# Fitting a nanobody to glutathione peroxidase

We start with a nanobody that rests against its target, glutathione peroxidase, mainly through two loops, CDR1 and CDR3.

Here is the nanobody: EVQLVESGGGLVQPGGSLRLSCAASGFPFSWYDMSWVRQAPGKGLEWVATINDDGSDTDYVDSVKGRFTISRDNAKKSLYLQMNSLRAEDTAVYYCAKPSSIFNYRDSRGQGTLVTVSS

And here is the target: MSENETNDAAAAADTPPDHLSVNPRSPAFNAEALQRGVGIRFKGRQRTDIEEYSVSEGWVRVQAGKTVDRKGQPLTLKLKGKVEAWYEDLGDNPPVAKKG

Computed backbone of the complex, before any changes:
């Protein structure tokens, strides 16, 4: 019952990875984390278009609106700013990964 | 676990009004944008409206603009849809939904509440 959750002083077991991408070709891809659901705030606001983030480096990668490249893949942009991330399977008060 | 429970549906004549409610639990409601979606009989899901986390920004599908108002009360963990000037084409099951993100495989919506607009 209290296995990994009692170690939340480091928060690694109950927070998403520092770097995470939905792109299976990325070294930051993590299907297990994605399947739990990951909520993200960027510069204090929720976004629904984030494809990749780094908490420690402070950036997100988002779709560039409605534009796609010649292969039909969405164009993306890297935006700098504070990132907060949490797992969505932990109820009302999940631990939040953020840079202090 | 995420739970969303819709209520307030019913039978109403064209031109009438209804107010839908959604009770949310199991997630930090005030951190999330929220949406209403609907499904007419025999049709797919249609997005209706979205409200951001603090309620300051809203957006609607064109067919309901000026007639529907989405709102929320974060203290009560509740989402609302005020529906005025209802038309037969608004007949649908209405669902409260936590909007998906690219990272959110577990989109959640409730069981829905039926709105029937008929004379």
């Amino acid at each position: 019952m209290s296995e990994n959750e009692t170690n939340d002083a480091a928060a690694a077991a109950d927070t998403p990875p520092d770097h995470l991408s939905v792109n299976p070709r990325s070294p930051a891809f993590n299907a297990e984390a994605l399947q739990r659901g990951v909520g993200i705030r960027f510069k204090g606001r929720q976004r629904t278009d984030i494809e990749e983030y780094s908490v420690s480096e402070g950036w997100v990668r988002v779709q560039a609106g409605k534009t796609v490249d010649r292969k039909g893949q969405p164009l993306t942009l890297k935006l700098k700013g504070k990132v907060e991330a949490w797992y969505e399977d932990l109820g009302d008060n999940p631990p939040v990964a953020k840079k202090g | 676990e995420v739970q969303l429970v819709e209520s307030g549906g019913g039978l109403v004549q064209p031109g009438g009004s209804l107010r839908l409610s959604c009770a949310a639990s199991g997630f930090p409601f005030s951190w999330y944008d929220m949406s209403w979606v609907r499904q007419a009989p025999g049709k797919g899901l249609e997005w209706v409206a979205t409200i951001n986390d603090d309620g300051s920004d809203t957006d609607y599908v064109d067919s309901v603009k000026g007639r529907f108002t989405i709102s929320r009360d974060n203290a009560k963990k509740s989402l609302y849809l005020q529906m005025n000037s209802l038309r037969a084409e608004d007949t649908a099951v209405y669902y409260c939904a936590k909007p998906s993100s690219i990272f959110n495989y577990r989109d959640s919506r409730g069981q829905g509440t039926l709105v029937t607009v008929s004379s």

Numbering is sequential along each chain, with no antibody scheme. In CDR1, W31 and Y32 lie against target W86. The nanobody's K77 and K98 pair with target D92 and E88, while its I102 and F103 cover a largely hydrophobic patch around target V22 and I50.

Every structure and outcome here is computed, so each verdict reflects a predicted interface and not an experiment. We compare each mutant with the best so far, the working design, and mutations are always on the nanobody.

## 1. W31Q and F103I

We begin by replacing two aromatics: W31, which touches target W86, P94 and V96, and F103, which spans the hydrophobic patch. The mutant comes out behind in the prediction. The model cannot place it reliably, so lost packing is only a plausible explanation.

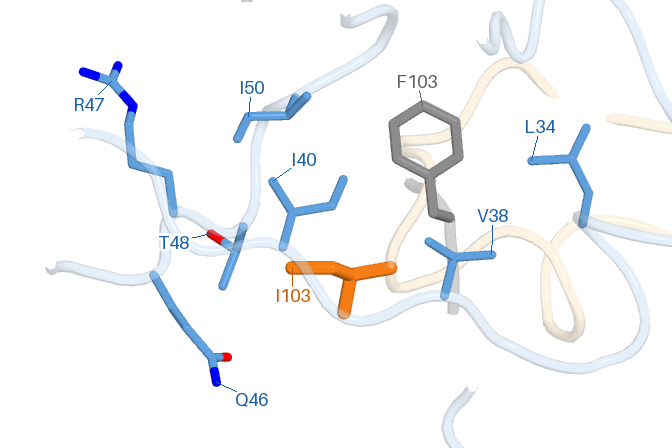
F103I near target L34, V38 and I40, with the old side chain gray, the new one orange and target residues blue. Throughout, dashed lines are the polar contacts of just the one model drawn; the text goes by what most predictions agree on, which may be fewer bonds.

## 2. P99L and Y105S

In CDR3, P99 has no consistent partner, and Y105 leans on target L34. Predicted binding is stronger, and both mutations enter the working design. The L99 backbone hydrogen-bonds to target Q46, while S105 makes no lasting contact. Proline lacks a backbone NH, so replacing it may be what permits that bond.

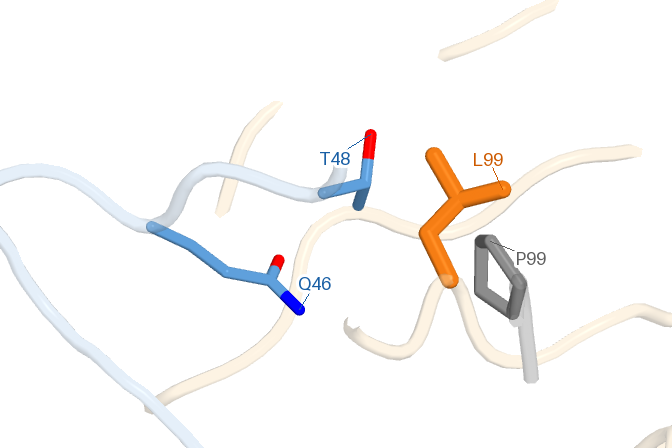
P99L beside target Q46 and T48.

## 3. S101H and F103L

Here S101 and F103 both bond to the backbone of target V38, and F103 covers the patch. Predicted binding is greatly reduced. H101 reaches target G39, I40, Q46 and W86, but L103 covers less surface and its neighbors lose contacts. The loop seems to shift unfavorably.

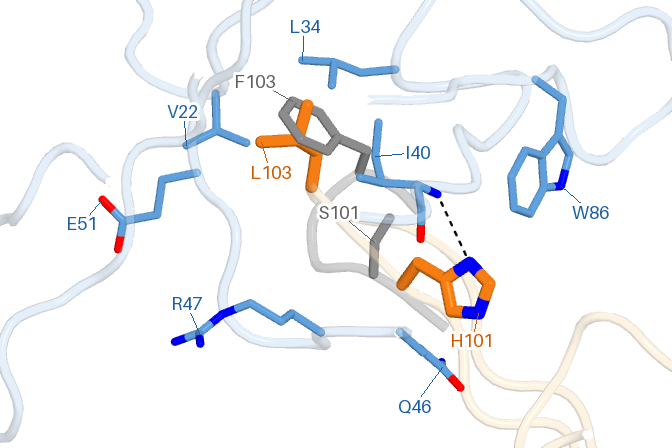
S101H and F103L among target V22, L34, I40 and Q46.

## 4. D33N and S100Y

D33, in CDR1, bonds through its backbone to target Q46, and S100 just grazes target T48. This pair comes out ahead in the prediction, so we keep it.

N33 adds packing against target Q46 and T48, and Y100 meets target E88. Although CDR3 gives up some contacts, CDR2's D53 and D54 now form salt bridges with target R45. Engaging another loop may explain the gain.

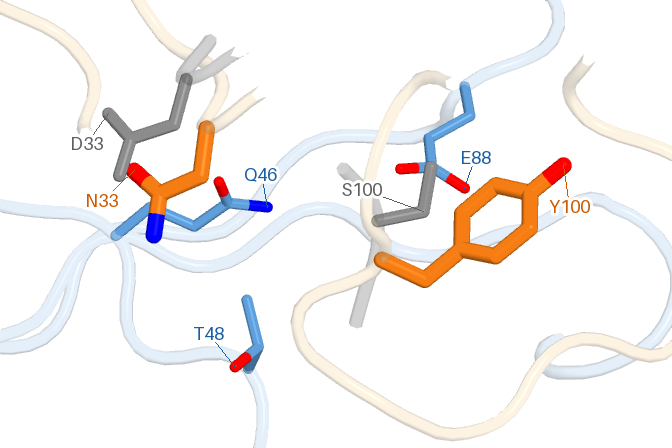
D33N and S100Y with target Q46, T48 and E88.

## 5. I102F and S105Y

I102 sits against target V22, V38, I50 and Y53, while S105 has no regular partner. By the model, this mutant is less likely to bind. F102 touches more of the target, but Y105 finds nothing, and the nanobody's R106 loses its bond to target Q35. Such losses elsewhere may outweigh the extra packing.

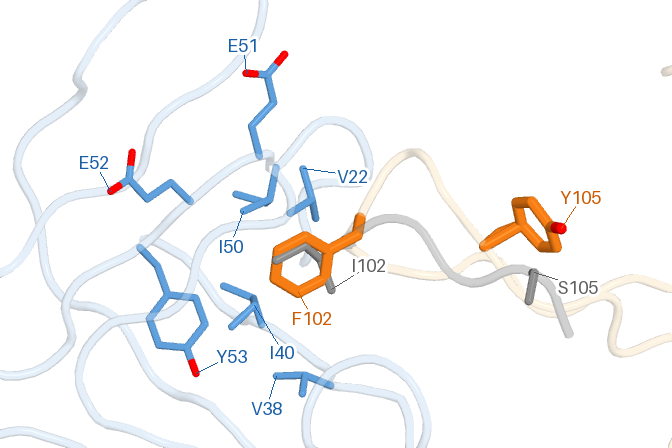
I102F and S105Y, with target V22, V38, I50 and Y53.

## 6. N52E and F103Y

N52, in CDR2, only brushes target R45, and by now F103 only skims target V22 and I50. Predicted binding is improved, and we carry both mutations forward. E52 forms a salt bridge with R45, and neighboring D53 bonds to the backbone of target Q46. Y103 has no settled contact, so charge pairing is the likelier explanation.

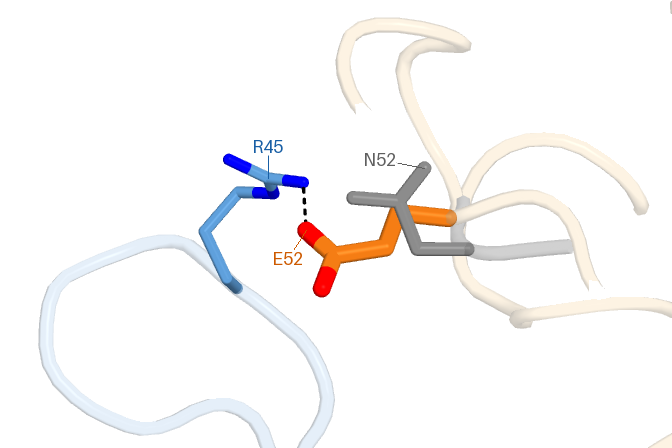
N52E next to target R45.

## 7. D54L and S101R

D54 pairs with target R45. S101 now nestles against target G39 and I40, hydrogen-bonding to I40, Q46, R47 and I50. The mutant falls far behind in the prediction, and no dependable arrangement emerges. Leucine cannot keep the salt bridge, and arginine probably crowds the serine's site.

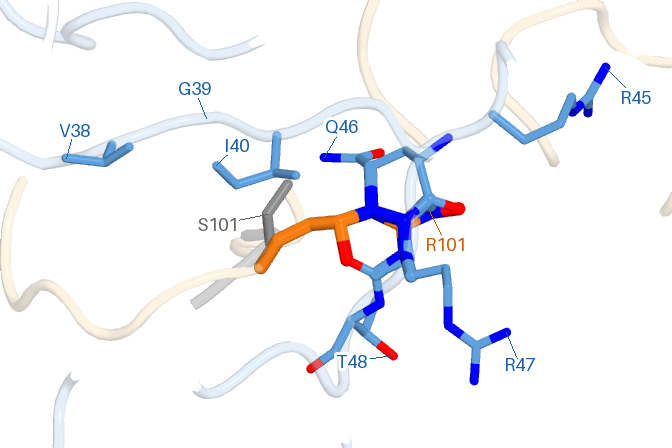
S101R amid target G39, I40, Q46 and R47.

## 8. N33L and Y100S

N33 lies against target Q46, and Y100, which returns to serine, against target E88. The pair is predicted to boost binding and joins the working design.

L33 keeps the Q46 contacts, neighboring Y32 now packs there too, and the nanobody's K98 regains its salt bridge to E88. Perhaps removing the tyrosine makes room for that lysine. Notice that a residue can arrive in a favorable pair and still be dispensable.

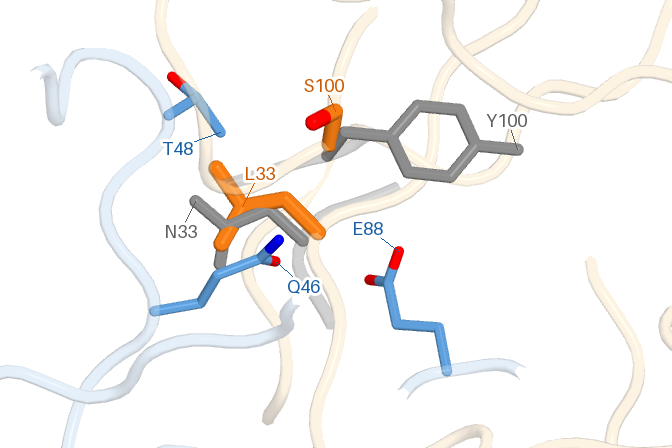
N33L and Y100S alongside target Q46, T48 and E88.

## 9. E52G and I102F

E52 pairs with target R45, and I102 now rests on target V22 alone. Predicted binding is essentially unchanged, so the working design stays. Glycine loses the salt bridge, while F102 spreads over the hydrophobic patch. The two effects may cancel.

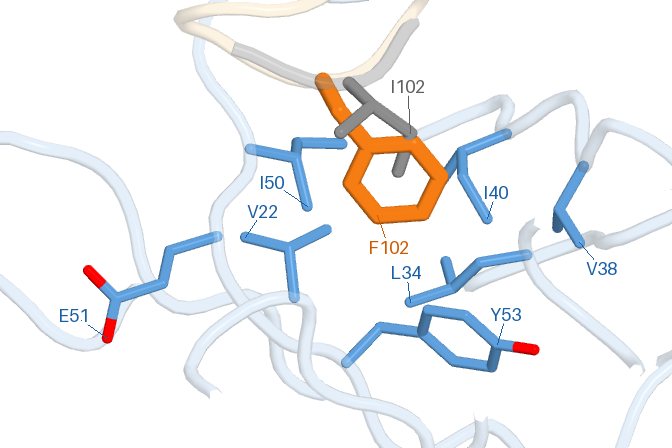
I102F with target V22, L34, V38, I40 and I50.

## 10. E52R and S101T

Again we change E52, the partner of target R45, this time together with S101, which bonds to target I40, Q46, D49 and I50. Predicted binding is much weaker. R52 puts a positive charge beside R45, and the nanobody's D53 loses its salt bridge. T101 loses the bond to I40. Repulsion and an extra methyl group could both contribute.

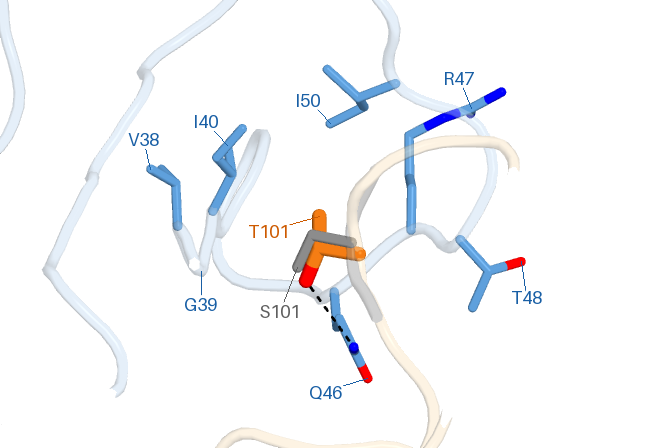
S101T among target I40, Q46 and I50.

## 11. L33I and Y103R

L33 touches target Q46, and Y103 has by now settled against target D49, E51 and Q63. The prediction comes out about level, and we keep neither mutation. Both new residues preserve those contacts, and R103 adds a salt bridge to E51. The nanobody's I102 slips off target V22, possibly offsetting it.

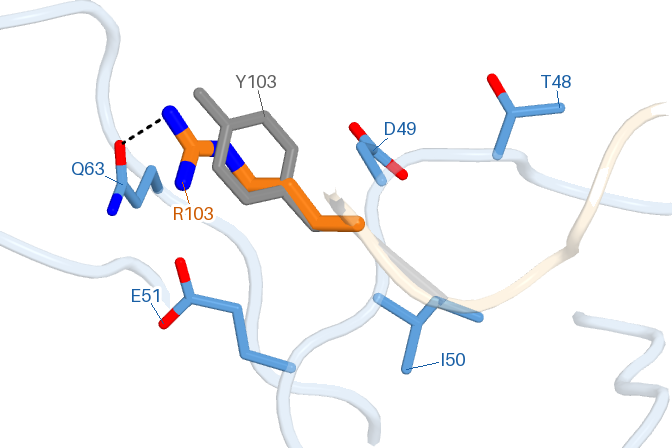
Y103R beside target D49, E51 and Q63.

## 12. F27W and I102G

F27 bonds through its backbone to target D92, and I102 touches target V22. Together, the mutations are predicted to diminish binding sharply. W27 keeps its bond, but G102 leaves V22, and neighboring S101 loses bonds to target Q46 and D49. Glycine may both remove packing and loosen the loop.

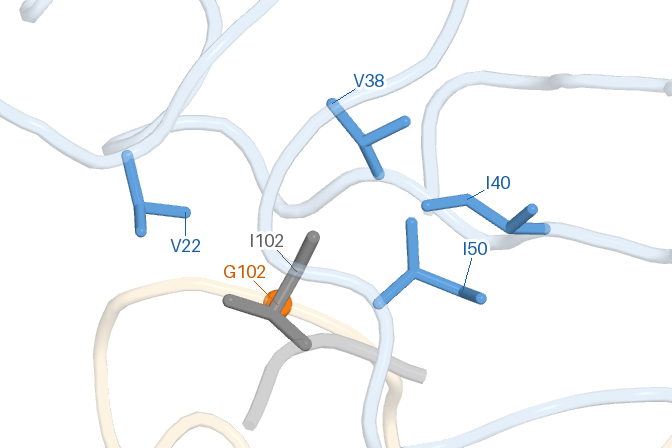
I102G with target V22, V38, I40 and I50.

## 13. W31Y and S101D

W31 lies across target W86, P94 and V96, while S101 holds its hydrogen bonds around target I40. The model finds this mutant far less likely to bind and offers no trustworthy placement. A smaller ring might cover less surface, and burying a charge at the serine's site would probably be costly.

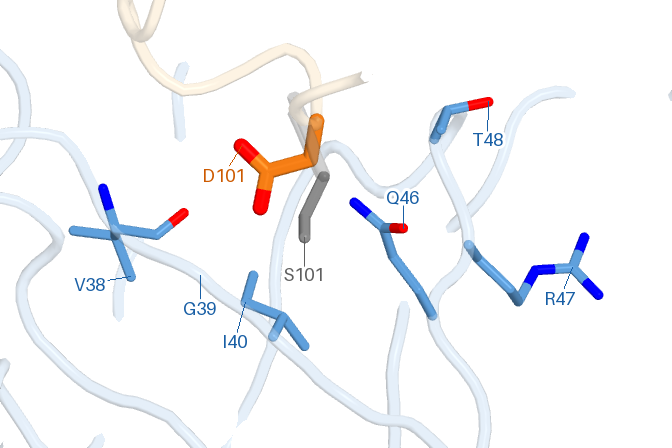
S101D near target G39, I40 and Q46.

## 14. S101L and Y103R

S101 bonds to target I40, Q46, D49 and I50, and Y103 to target I50 and Q63. Predicted binding is steeply reduced. L101 touches I40 and I50 without those bonds, and R103 comes away. Since mutant 11 tolerates Y103R, suspicion falls on the leucine, which is bulkier than serine and has no hydroxyl.

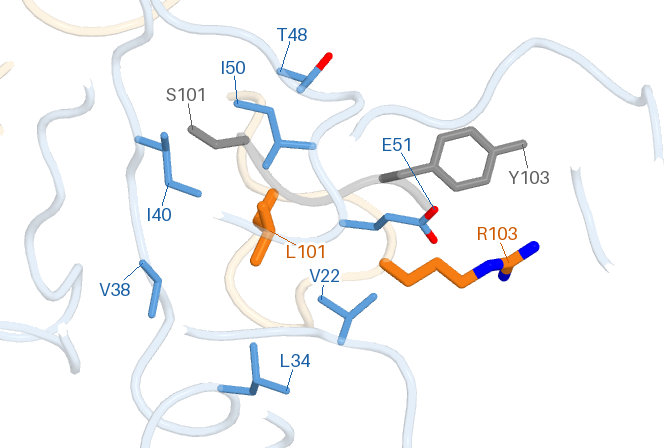
S101L and Y103R, with target I40, I50 and E51.

## 15. E52Y and K98Y

Both old residues make salt bridges, E52 to target R45 and K98 to target E88. In the prediction, this pair lands far behind. Y52 merely leans on R45, and Y98 has no stable partner. Ring packing apparently cannot make up for both charge pairs, even though the nanobody's D57 now reaches R45.

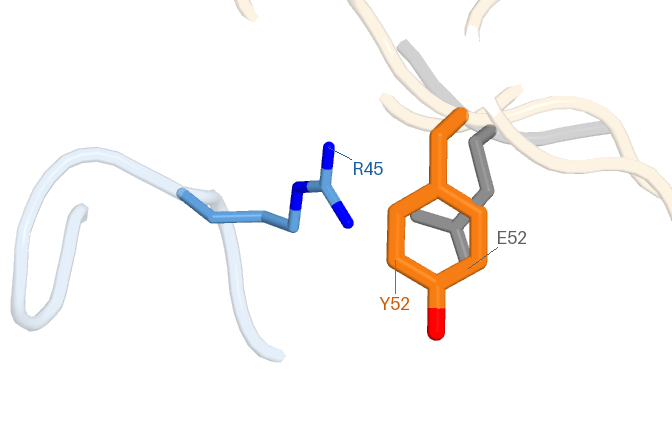
E52Y beside target R45.

## 16. Y32K and Y103N

Now we replace two tyrosines. Y32 packs and hydrogen-bonds with target W86 and E88, as Y103 does with target Q63. Predicted binding is far weaker. With the modelled complex too uncertain to read, we can only suspect that these sites suit a residue offering both broad packing and polar bonds.

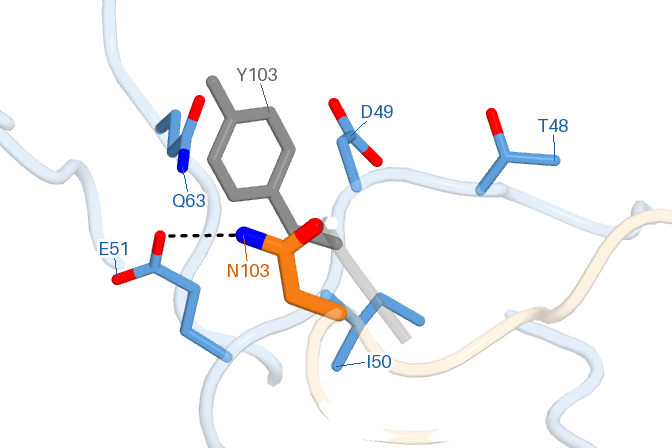
Y103N near target D49, E51 and Q63.

## 17. F27R and K98R

F27 offers its backbone to target D92, and K98 pairs with target E88. By the model, binding becomes much less likely. There is no reliable structure to explain why. Position 27 often helps support CDR1, and arginine at 98 keeps the charge but changes the shape, so either could matter.

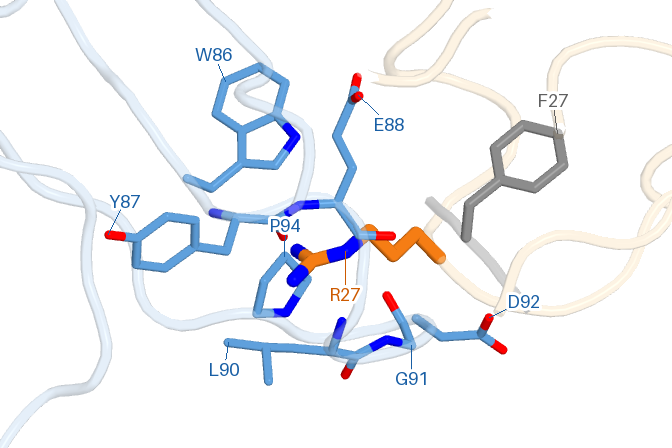
F27R, laid onto the working design's pose, near target E88, D92 and P94.

## 18. D53S and L99Y

D53 pairs with target R45, and L99 contacts target Q46 and T48. This mutant comes out well behind in the prediction. Y99 keeps the leucine's contacts, but S53 lets go of R45, as does neighboring D54. Weakening that acidic cluster is a likely cause of the large drop.

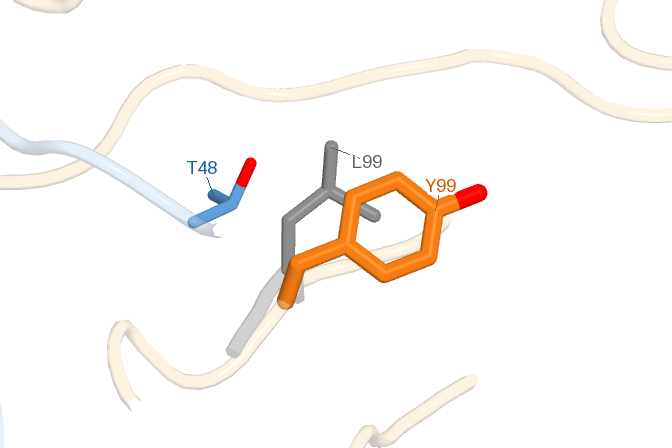
L99Y next to target T48.

## What the predictions favor

The best design overall is mutant 8, with far stronger predicted binding than the start. Its net mutations are D33L, N52E, P99L, F103Y and Y105S.

Here is its sequence: EVQLVESGGGLVQPGGSLRLSCAASGFPFSWYLMSWVRQAPGKGLEWVATIEDDGSDTDYVDSVKGRFTISRDNAKKSLYLQMNSLRAEDTAVYYCAKLSSIYNSRDSRGQGTLVTVSS

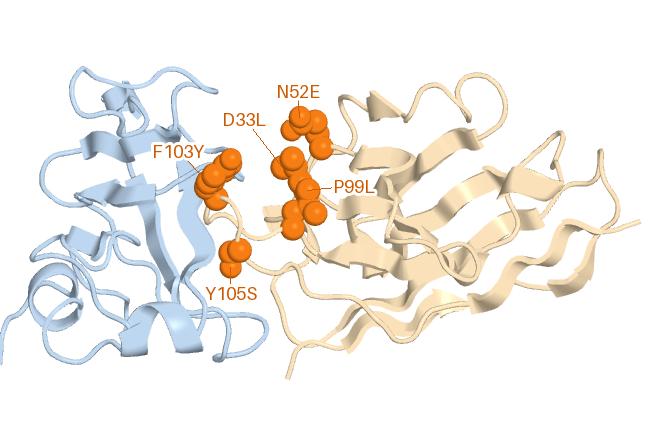
The whole final complex, with the target pale blue, the nanobody pale orange and side chains that differ from the start as orange spheres.

So what does this target want? Because the mutations come in pairs, each preference is an inference. The predictions favor aromatic W31 and Y32 against target W86, lysines at 77 and 98 facing target D92 and E88, and acids at 52 to 54 around target R45. Leucines at 33 and 99 suit the surface at target Q46 and T48, where their backbones supply the hydrogen bonds.

Further along CDR3, they favor a small serine at 101, a hydrophobic side chain at 102 for target V22, and a long, polar-tipped residue at 103, tyrosine or perhaps arginine, for target E51 and Q63. They argue against a positive charge beside target R45, stripping the CDR1 aromatics, and glycine at 102. Most consistently, they argue against replacing the nanobody's S101: every mutant that does so has much weaker predicted binding.